# Reviewing a minibinder for an LXG polymorphic toxin

The target is an LXG polymorphic toxin from Eubacteriales, an effector of the type VII secretion system, and the sequence used may be just one of its domains.

Target sequence: MKLLPMGIGGDVHEGALCKRLHIYIDKTISQLEQIHTQVKNIQKSIEAIIALEDAFKGKTANSIRTFYQEVHMPFLLFLEGFIMN

The site is a long, mostly hydrophobic surface formed by helices and a connecting loop. A 93-residue minibinder lies along it, making contact through its own helices 2 and 3.

Starting binder: NKELIKIIKKNLKELKKLLKSPSATKEQKEAVKELDYVVKKDEELDKFIEENEGDLSDKQKKIVDELESSIFELYIDIAKFLIKELKLQIILN

Predicted complex (target, then binder):
Amino acid sequence: MKLLPMGIGGDVHEGALCKRLHIYIDKTISQLEQIHTQVKNIQKSIEAIIALEDAFKGKTANSIRTFYQEVHMPFLLFLEGFIMN
Amino acid sequence: NKELIKIIKKNLKELKKLLKSPSATKEQKEAVKELDYVVKKDEELDKFIEENEGDLSDKQKKIVDELESSIFELYIDIAKFLIKELKLQIILN
């Protein structure tokens, strides 16, 4: 009965697989850290635009401010929960 | 911004295909649902801004444009992360 070349591949492949898994995990962690930083920076930018009364005022600006508060901020908070867990 | 919107919509289409796999988790399905919603709402915002462009100063328009670009870049990065994760889950199963 022929088996897949798992025996030979398993021995050499196990060492290379561990190294590739480690690299994958490191890249994934770095990706998530970058995304988390982006989320925090964007939250700060939205909070800043919401707090701008003189430089960002008027009927249209207020509608945009409300949109960021009601749409993007809740999603960014959702993303923090998703990423951190 | 129109180019970024096109990219995110392409990635969302790919995500929706990948979610048909039984390997997709409840959390991944929820994340894609939420992402799809906010992208659709932001398209409504873009239309609103275009229709009311005369009411915004150049400075105000610049503030919004920069923020919108940053937001869509984040959403693209989220979508790409999810695509990578789902593809790996499908392969491992």
């Amino acid at each position: 009965m022929k088996l897949l070349p798992m025996g030979i591949g398993g021995d050499v492949h196990e060492g290379a697989l561990c190294k590739r898994l480690h690299i994958y995990i490191d890249k994934t962690i770095s990706q998530l850290e970058q995304i988390h930083t982006q989320v925090k920076n964007i939250q700060k930018s939205i909070e800043a635009i919401i707090a701008l009364e003189d430089a960002f005022k008027g009927k249209t600006a207020n509608s945009i401010r409300t949109f960021y508060q009601e749409v993007h901020m809740p999603f960014l908070l959702f993303l923090e929960g998703f990423i951190m867990n | 911004n129109k180019e970024l919107i096109k990219i995110i919509k392409k990635n969302l289409k790919e995500l929706k295909k990948l979610l048909k796999s039984p390997s997709a988790t409840k959390e991944q399905k929820e994340a894609v649902k939420e992402l799809d919603y906010v992208v659709k709402k932001d398209e409504e915002l873009d239309k609103f801004i275009e229709e009311n462009e005369g009411d915004l100063s150049d400075k105000q328009k610049k503030i919004v444009d920069e923020l919108e670009s940053s937001i869509f870049e984040l959403y693209i990065d989220i979508a790409k992360f999810l695509i990578k994760e789902l593809k790996l889950q499908i392969i491992l199963n």

All structures are computed rather than measured, as is every verdict on whether a substitution strengthens, weakens or maintains binding. Each design is made from, and compared with, the best one so far, called the incumbent.

## 1. I78L

I78L is predicted to be harmless, and the starting design remains the incumbent. On binder helix 3, isoleucine touches target Ile35 and Leu79, while leucine keeps only Leu79. Binder Leu74 now reaches Leu79 too, and some packing elsewhere is lost, so moving the side-chain branch seems to rearrange the fit without improving it.

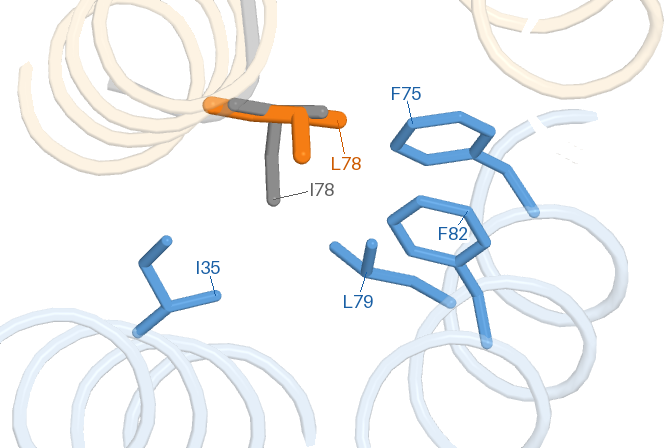
I78L near target Ile35, Phe75, Leu79 and Phe82, with the old side chain gray, the new one orange and target residues blue. In every panel, a dashed line is a polar contact in that particular model; the description keeps to bonds found in a majority of the models.

## 2. K41I/K84N

K41I/K84N leaves predicted affinity about the same and is not kept. Ile41 on binder helix 2 rests against target Phe67 and Val71 as lysine did, suggesting that lysine's hydrocarbon stem already suffices. Binder position 84 trades packing against target Tyr24 for a hydrogen bond to Gln31.

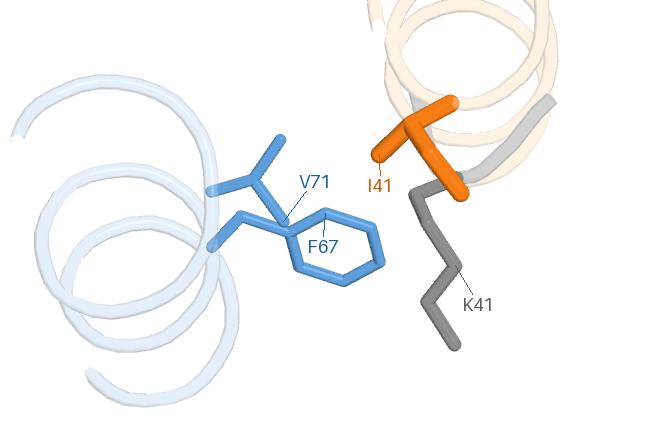
K41I beside target Phe67 and Val71.

## 3. K41I/Y75F

K41I/Y75F is predicted to be harmless but does not replace the incumbent. Binder Ile41 again keeps lysine's partners. Without its hydroxyl, the binder's ring at 75 loses both its hydrogen bond and its packing with target His72, while staying against target Phe75. That bond appears dispensable.

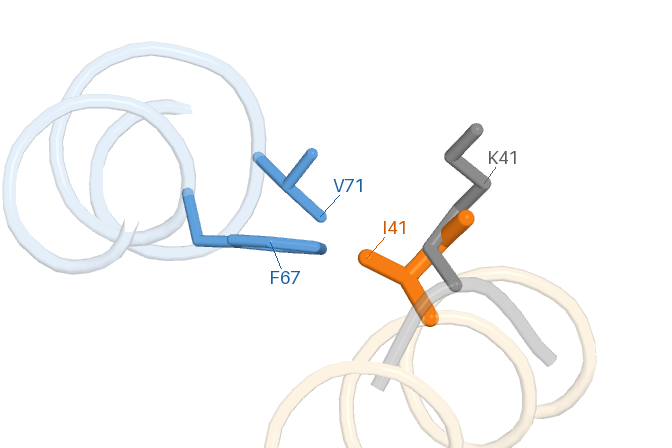
K41I with target Phe67 and Val71.

## 4. L35A

Predicted affinity is higher with L35A, which becomes the incumbent. Alanine on helix 2 still touches target Phe75, while other contacts shift: binder Asp42 moves its packing from target His72 to Phe67, and binder Phe72 and Tyr75 gain target His72 and Leu76, respectively. A smaller side chain may let the helices settle more comfortably, although some helix 2 packing is lost.

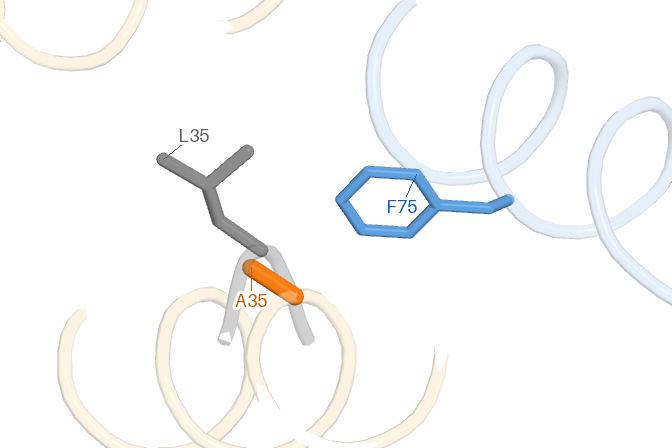
L35A next to target Phe75.

## 5. E30F/I63V/S70I/F81Y

E30F/I63V/S70I/F81Y is predicted to be very harmful and is discarded. In the incumbent, Glu30 has no stable partner, Ile63 meets target Ile49, Ser70 grazes target Ile42, and Phe81 nestles among target Thr28, Gln31, Leu32 and Ile35. A hydroxyl might fit poorly in that last niche, but the new complex cannot be modelled reliably, so the cause is unresolved.

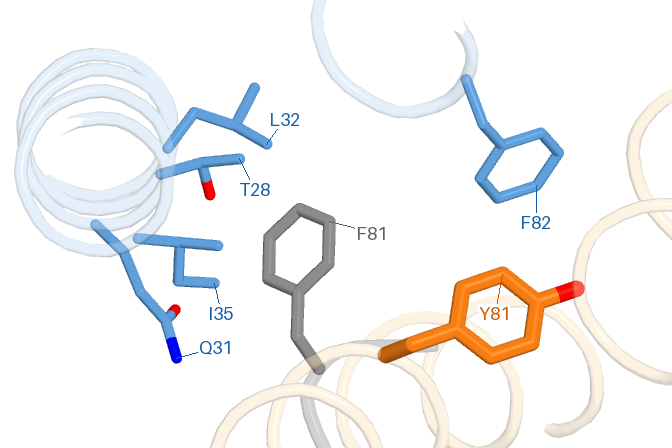
F81Y, overlaid on the earlier design's pose, with target Thr28, Gln31, Leu32, Ile35 and Phe82.

## 6. A31V/K59E/I78L/K84R

A31V/K59E/I78L/K84R is predicted to be helpful, and all four substitutions carry forward. Binder Arg84 keeps lysine's hydrogen bond to target Gln31, adds a backbone hydrogen bond to Tyr24, and lies along Tyr24, Lys27 and Thr28. Binder Val31 presents more hydrocarbon than alanine to target Phe78 and Phe82. Binder Leu78 again gives up target Ile35, and position 59 has no lasting contact either way. Arg84 and Val31 are plausible contributors, but neither is isolated.

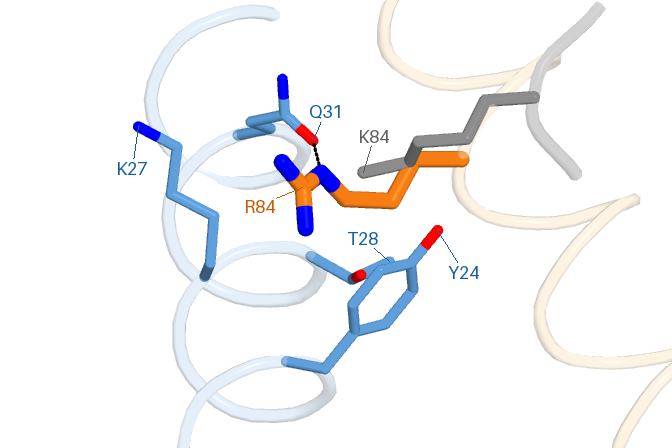
K84R among target Tyr24, Lys27, Thr28 and Gln31.

## 7. R84E

R84E is predicted to be harmless, and the incumbent keeps arginine. Glutamate replaces all of arginine's contacts with a salt bridge to target Lys27. Either the charge pair compensates, or arginine's network matters less than its extent suggests.

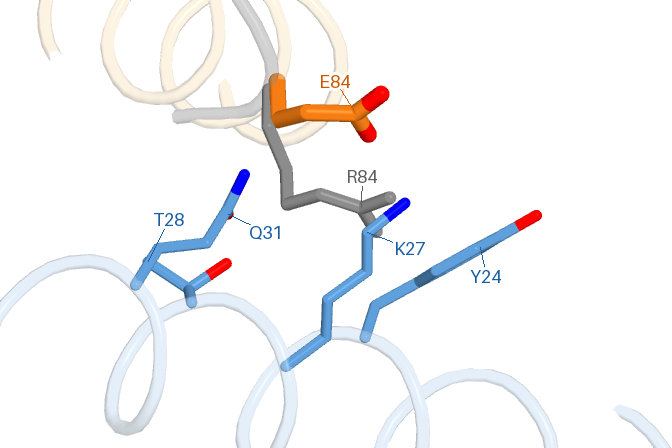
R84E with target Tyr24, Lys27, Thr28 and Gln31.

## 8. L67I/L88W

With L67I/L88W, predicted affinity is essentially unchanged, so the incumbent stands. Binder Ile67 retains target Ile46, Ile49 and Tyr68 and adds Ser45, consistent with either isomer suiting this hydrophobic patch. Farther along helix 3, Trp88 keeps target Tyr24 but loses Ile25, so its extra bulk finds no new partner.

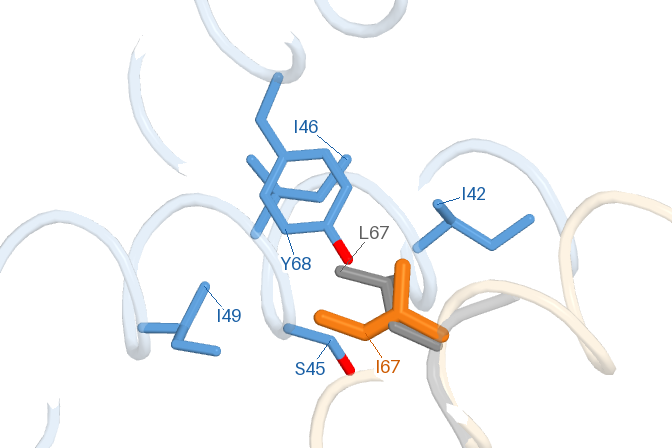
L67I near target Ile42, Ser45, Ile46, Ile49 and Tyr68.

## 9. E68W/L82W/R84Q/E85Y

Predicted affinity is much lower for E68W/L82W/R84Q/E85Y, which is dropped. Binder Trp68 loses glutamate's hydrogen bond and packing with target Tyr68. Binder Trp82 still meets target Phe82, Gln84 keeps arginine's hydrogen bonds without its packing, and Tyr85 only brushes target Thr28. The added aromatic bulk may disturb how helix 3 sits, though no single substitution can be blamed.

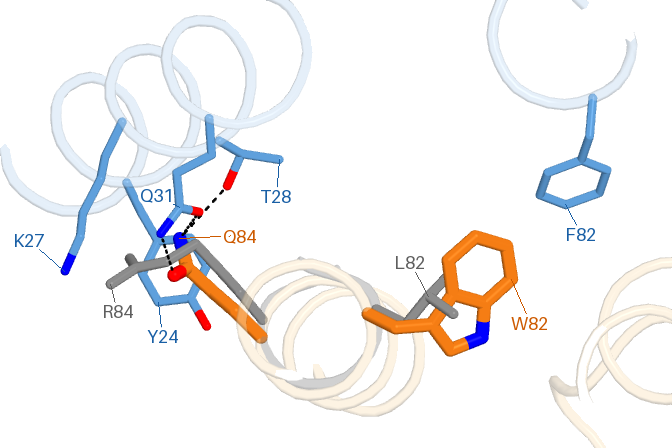
R84Q and L82W with target Tyr24, Lys27, Thr28, Gln31 and Phe82.

## 10. V38M/E85Q

V38M/E85Q is predicted to be helpful and gives a new incumbent. On helix 2, Met38 keeps valine's contacts with target Val71 and Phe75 and also reaches His72, while binder Tyr75 loses its hydrogen bond to that histidine. Binder position 85 only skims target Phe82 before and after. Methionine's flexible reach is the likelier explanation, but it is not tested alone.

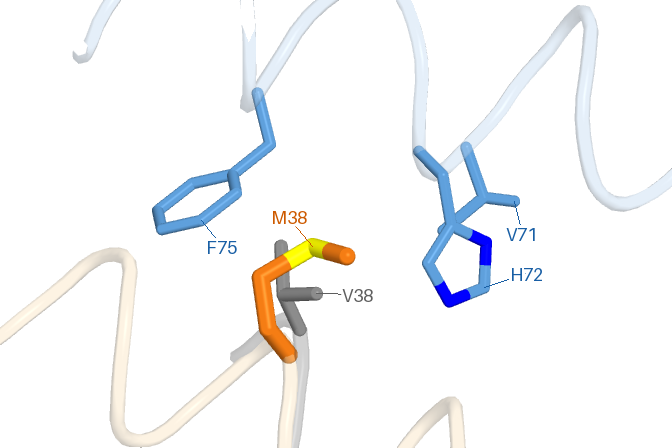
V38M beside target Val71, His72 and Phe75.

## 11. E68R/D77S

E68R/D77S is predicted to be strongly harmful and is rejected. Binder Asp77 hydrogen-bonds to target Gln34 and Gln38, whereas the shorter serine holds only Gln38. Binder position 68 has little contact with target Tyr68 in either form, and binder Asp42 loses its hold on target His72. Breaking the bridge between the glutamines may be costly, but the charge reversal at 68 could also matter.

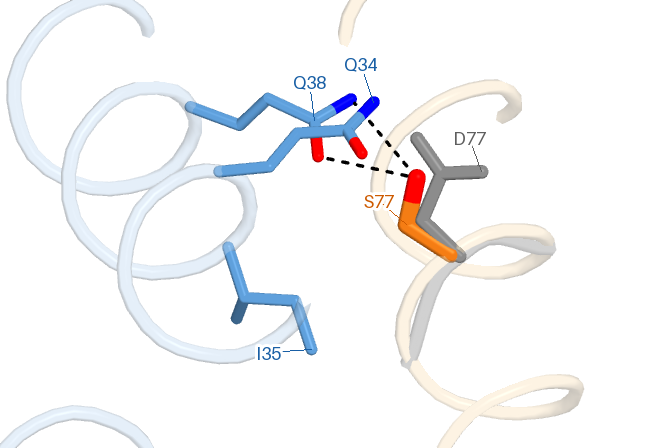
D77S near target Gln34, Ile35 and Gln38.

## 12. V31W/E34L/L78M/K80N

V31W/E34L/L78M/K80N has far lower predicted affinity, and the incumbent stays. Binder Trp31 keeps target Phe82 but loses Phe78, Leu34 retains glutamate's partners, and Asn80 gives up a marginal contact with target Gln31. Binder Met78 actually gains target Ile35 and Phe82. Tryptophan may be too large here, but the contacts do not clearly explain so steep a fall.

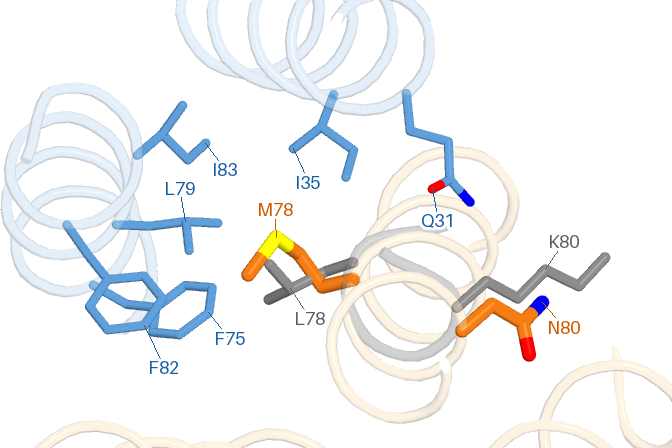
L78M and K80N with target Gln31, Ile35, Phe75, Leu79 and Phe82.

## 13. M38F/L45F

M38F/L45F is predicted to be very harmful and is set aside. Binder Phe38 loses methionine's contact with target His72, while Phe45 adds target Ile64 to Phe67 and Tyr68. Along helix 2, Lys41, Phe48 and Asn52 each lose packing, suggesting that one or both rigid rings keep the helix from lying flush.

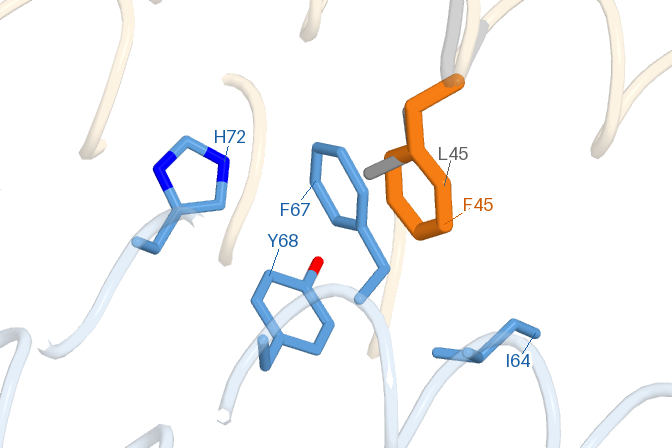
L45F among target Ile64, Phe67, Tyr68 and His72.

## 14. D42V/F48Y/N52D/L56T

Predicted affinity is much lower with D42V/F48Y/N52D/L56T, and none of it is kept. Binder Val42 cannot form aspartate's hydrogen bond to target His72 and meets Phe67 instead. Binder Tyr48 loses phenylalanine's hold on target Thr60, Ser63 and Ile64, and Thr56 loses Ile64 and scarcely reaches Thr60. Binder Asp52 gains a hydrogen bond to target Thr60, apparently too little to offset these losses.

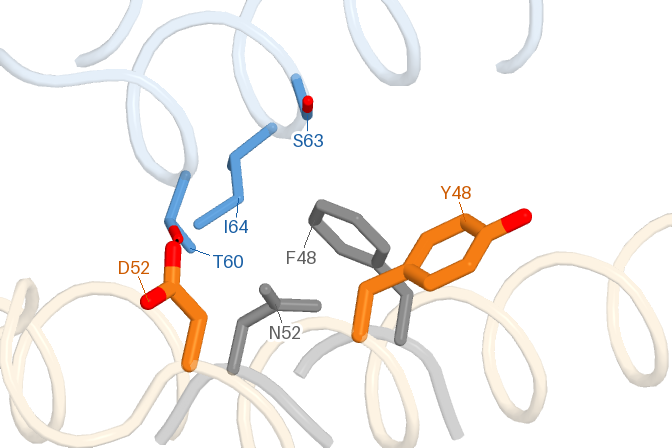
F48Y and N52D near target Thr60, Ser63 and Ile64.

## 15. L67A/L88M

L67A/L88M is predicted to be harmful, so both leucines stay. Binder Leu67 sits against target Ile46, Ile49 and Tyr68, where alanine makes only glancing contacts. Binder Met88 keeps target Tyr24 and loses Ile25. Trp88 does the same in design 8 without apparent penalty, which points to an underfilled patch at 67.

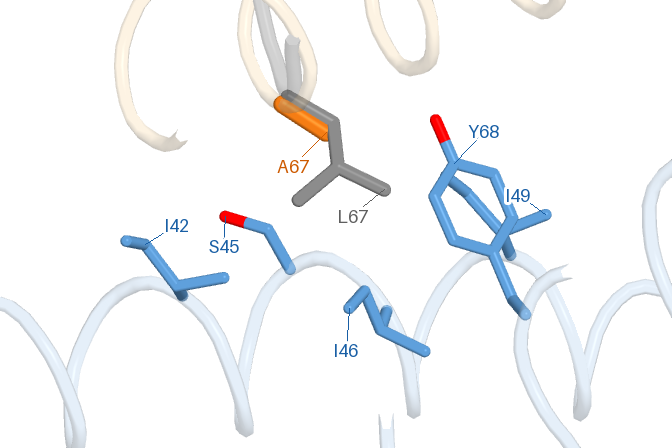
L67A with target Ile42, Ser45, Ile46, Ile49 and Tyr68.

## 16. L88A

L88A is predicted to be harmless and is not adopted. Alanine loses target Ile25 but still touches Tyr24. This end of helix 3 seems to need little bulk, strengthening the inference that L67A drives the loss in design 15.

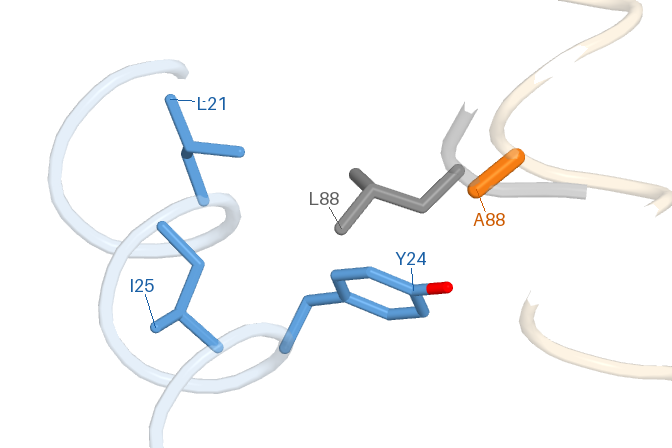
L88A near target Leu21, Tyr24 and Ile25.

## 17. R84D

Predicted affinity holds about level with R84D, and the incumbent is retained. Aspartate gives up target Tyr24, keeps the hydrogen bond to Gln31 and forms a salt bridge with Lys27. As with glutamate, one set of polar interactions seems able to replace another.

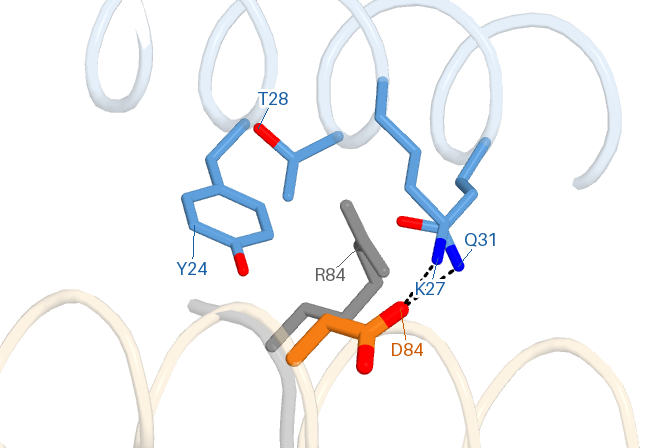
R84D beside target Tyr24, Lys27, Thr28 and Gln31.

## 18. L45Y/L74V

L45Y/L74V is predicted to be severely harmful and is discarded. Binder Tyr45 exchanges target Tyr68 for Ile64, and nearby binder Asp42 loses its hydrogen bond to target His72. Shortening binder Leu74 forfeits target Val39 and Leu79, while keeping Ile42 and adding Gln38. Crowding at 45, a gap at 74, or both could be responsible.

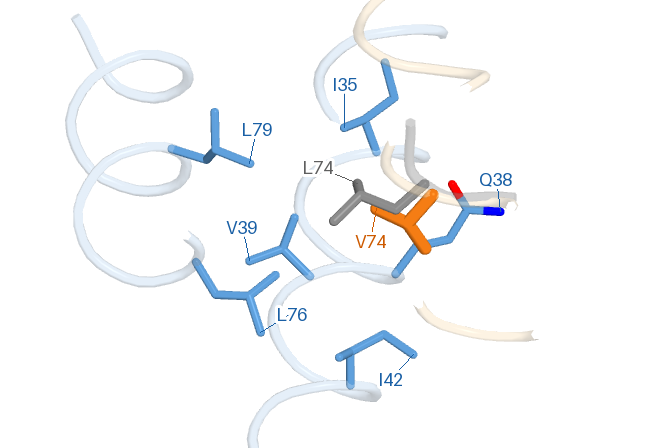
L74V among target Ile35, Gln38, Val39, Ile42, Leu76 and Leu79.

## 19. Y37F/V64I

Y37F/V64I is predicted to be harmless and leaves the incumbent in place. Binder position 37 has no persistent contact with either ring. At binder position 64, isoleucine meets target Phe56 and Ile64 just as valine does, so the extra carbon appears to fit without adding much.

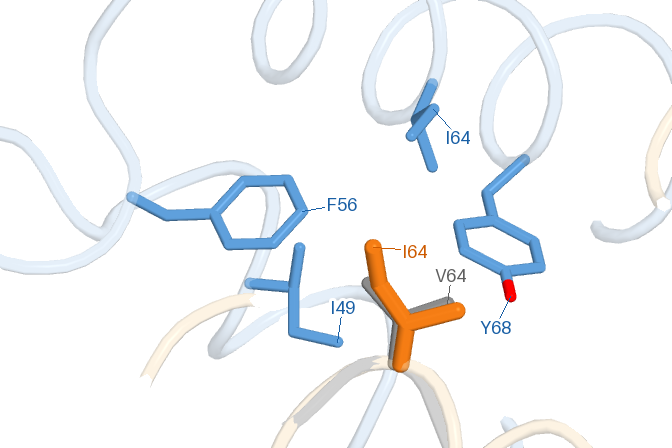
V64I near target Ile49, Phe56, Ile64 and Tyr68.

## The final design

Design 10 is the best overall. It carries A31V/L35A/V38M/K59E/I78L/K84R/E85Q, its interface is modelled with confidence, and its predicted affinity is far higher than that of the starting binder.

Final sequence: NKELIKIIKKNLKELKKLLKSPSATKEQKEVVKEADYMVKKDEELDKFIEENEGDLSDEQKKIVDELESSIFELYIDLAKFLIRQLKLQIILN

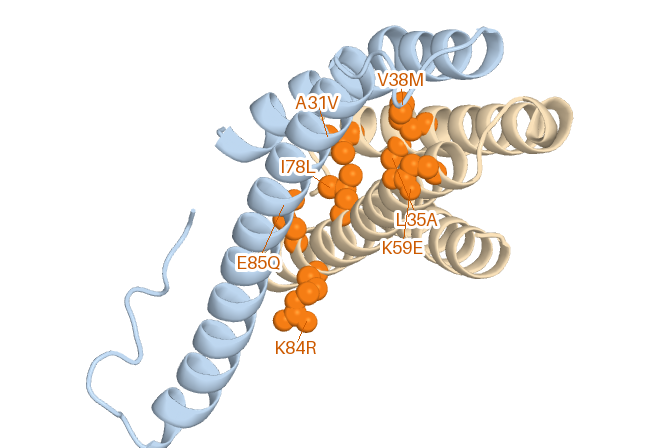
The final complex, with the target pale blue, the binder pale orange and side chains that differ from the start as orange spheres.

## What this target wants

The predictions favor moderately sized hydrophobic side chains along both binder helices. On helix 3, Leu67, Ile71, Leu74, Leu78 and Phe81 cover the target's aliphatic stripe, with leucine or isoleucine accepted at 67 and 78. On helix 2, Val31, Met38, Leu45 and Phe48 follow the target's largely aromatic face from Phe82 to Thr60. Alanine at binder position 35 is the only gain shown in isolation.

The best model also pairs binder Asp42 with target His72, and binder Asp77 with target Gln34 and Gln38. Designs that lose these hydrogen bonds fare much worse, though always with several substitutions at once. Binder positions 41, 84 and 88 are more permissive: 41 takes lysine or isoleucine, 84 either charge, and 88 a side chain as small as alanine or as large as tryptophan.

The predictions disfavor shrinking binder Leu67 or Leu74, making Phe48 and Leu56 more polar, and introducing large aromatics at 31, 38, 45, 68 or 82. These warnings all rest on combined substitutions, so the share of each remains uncertain.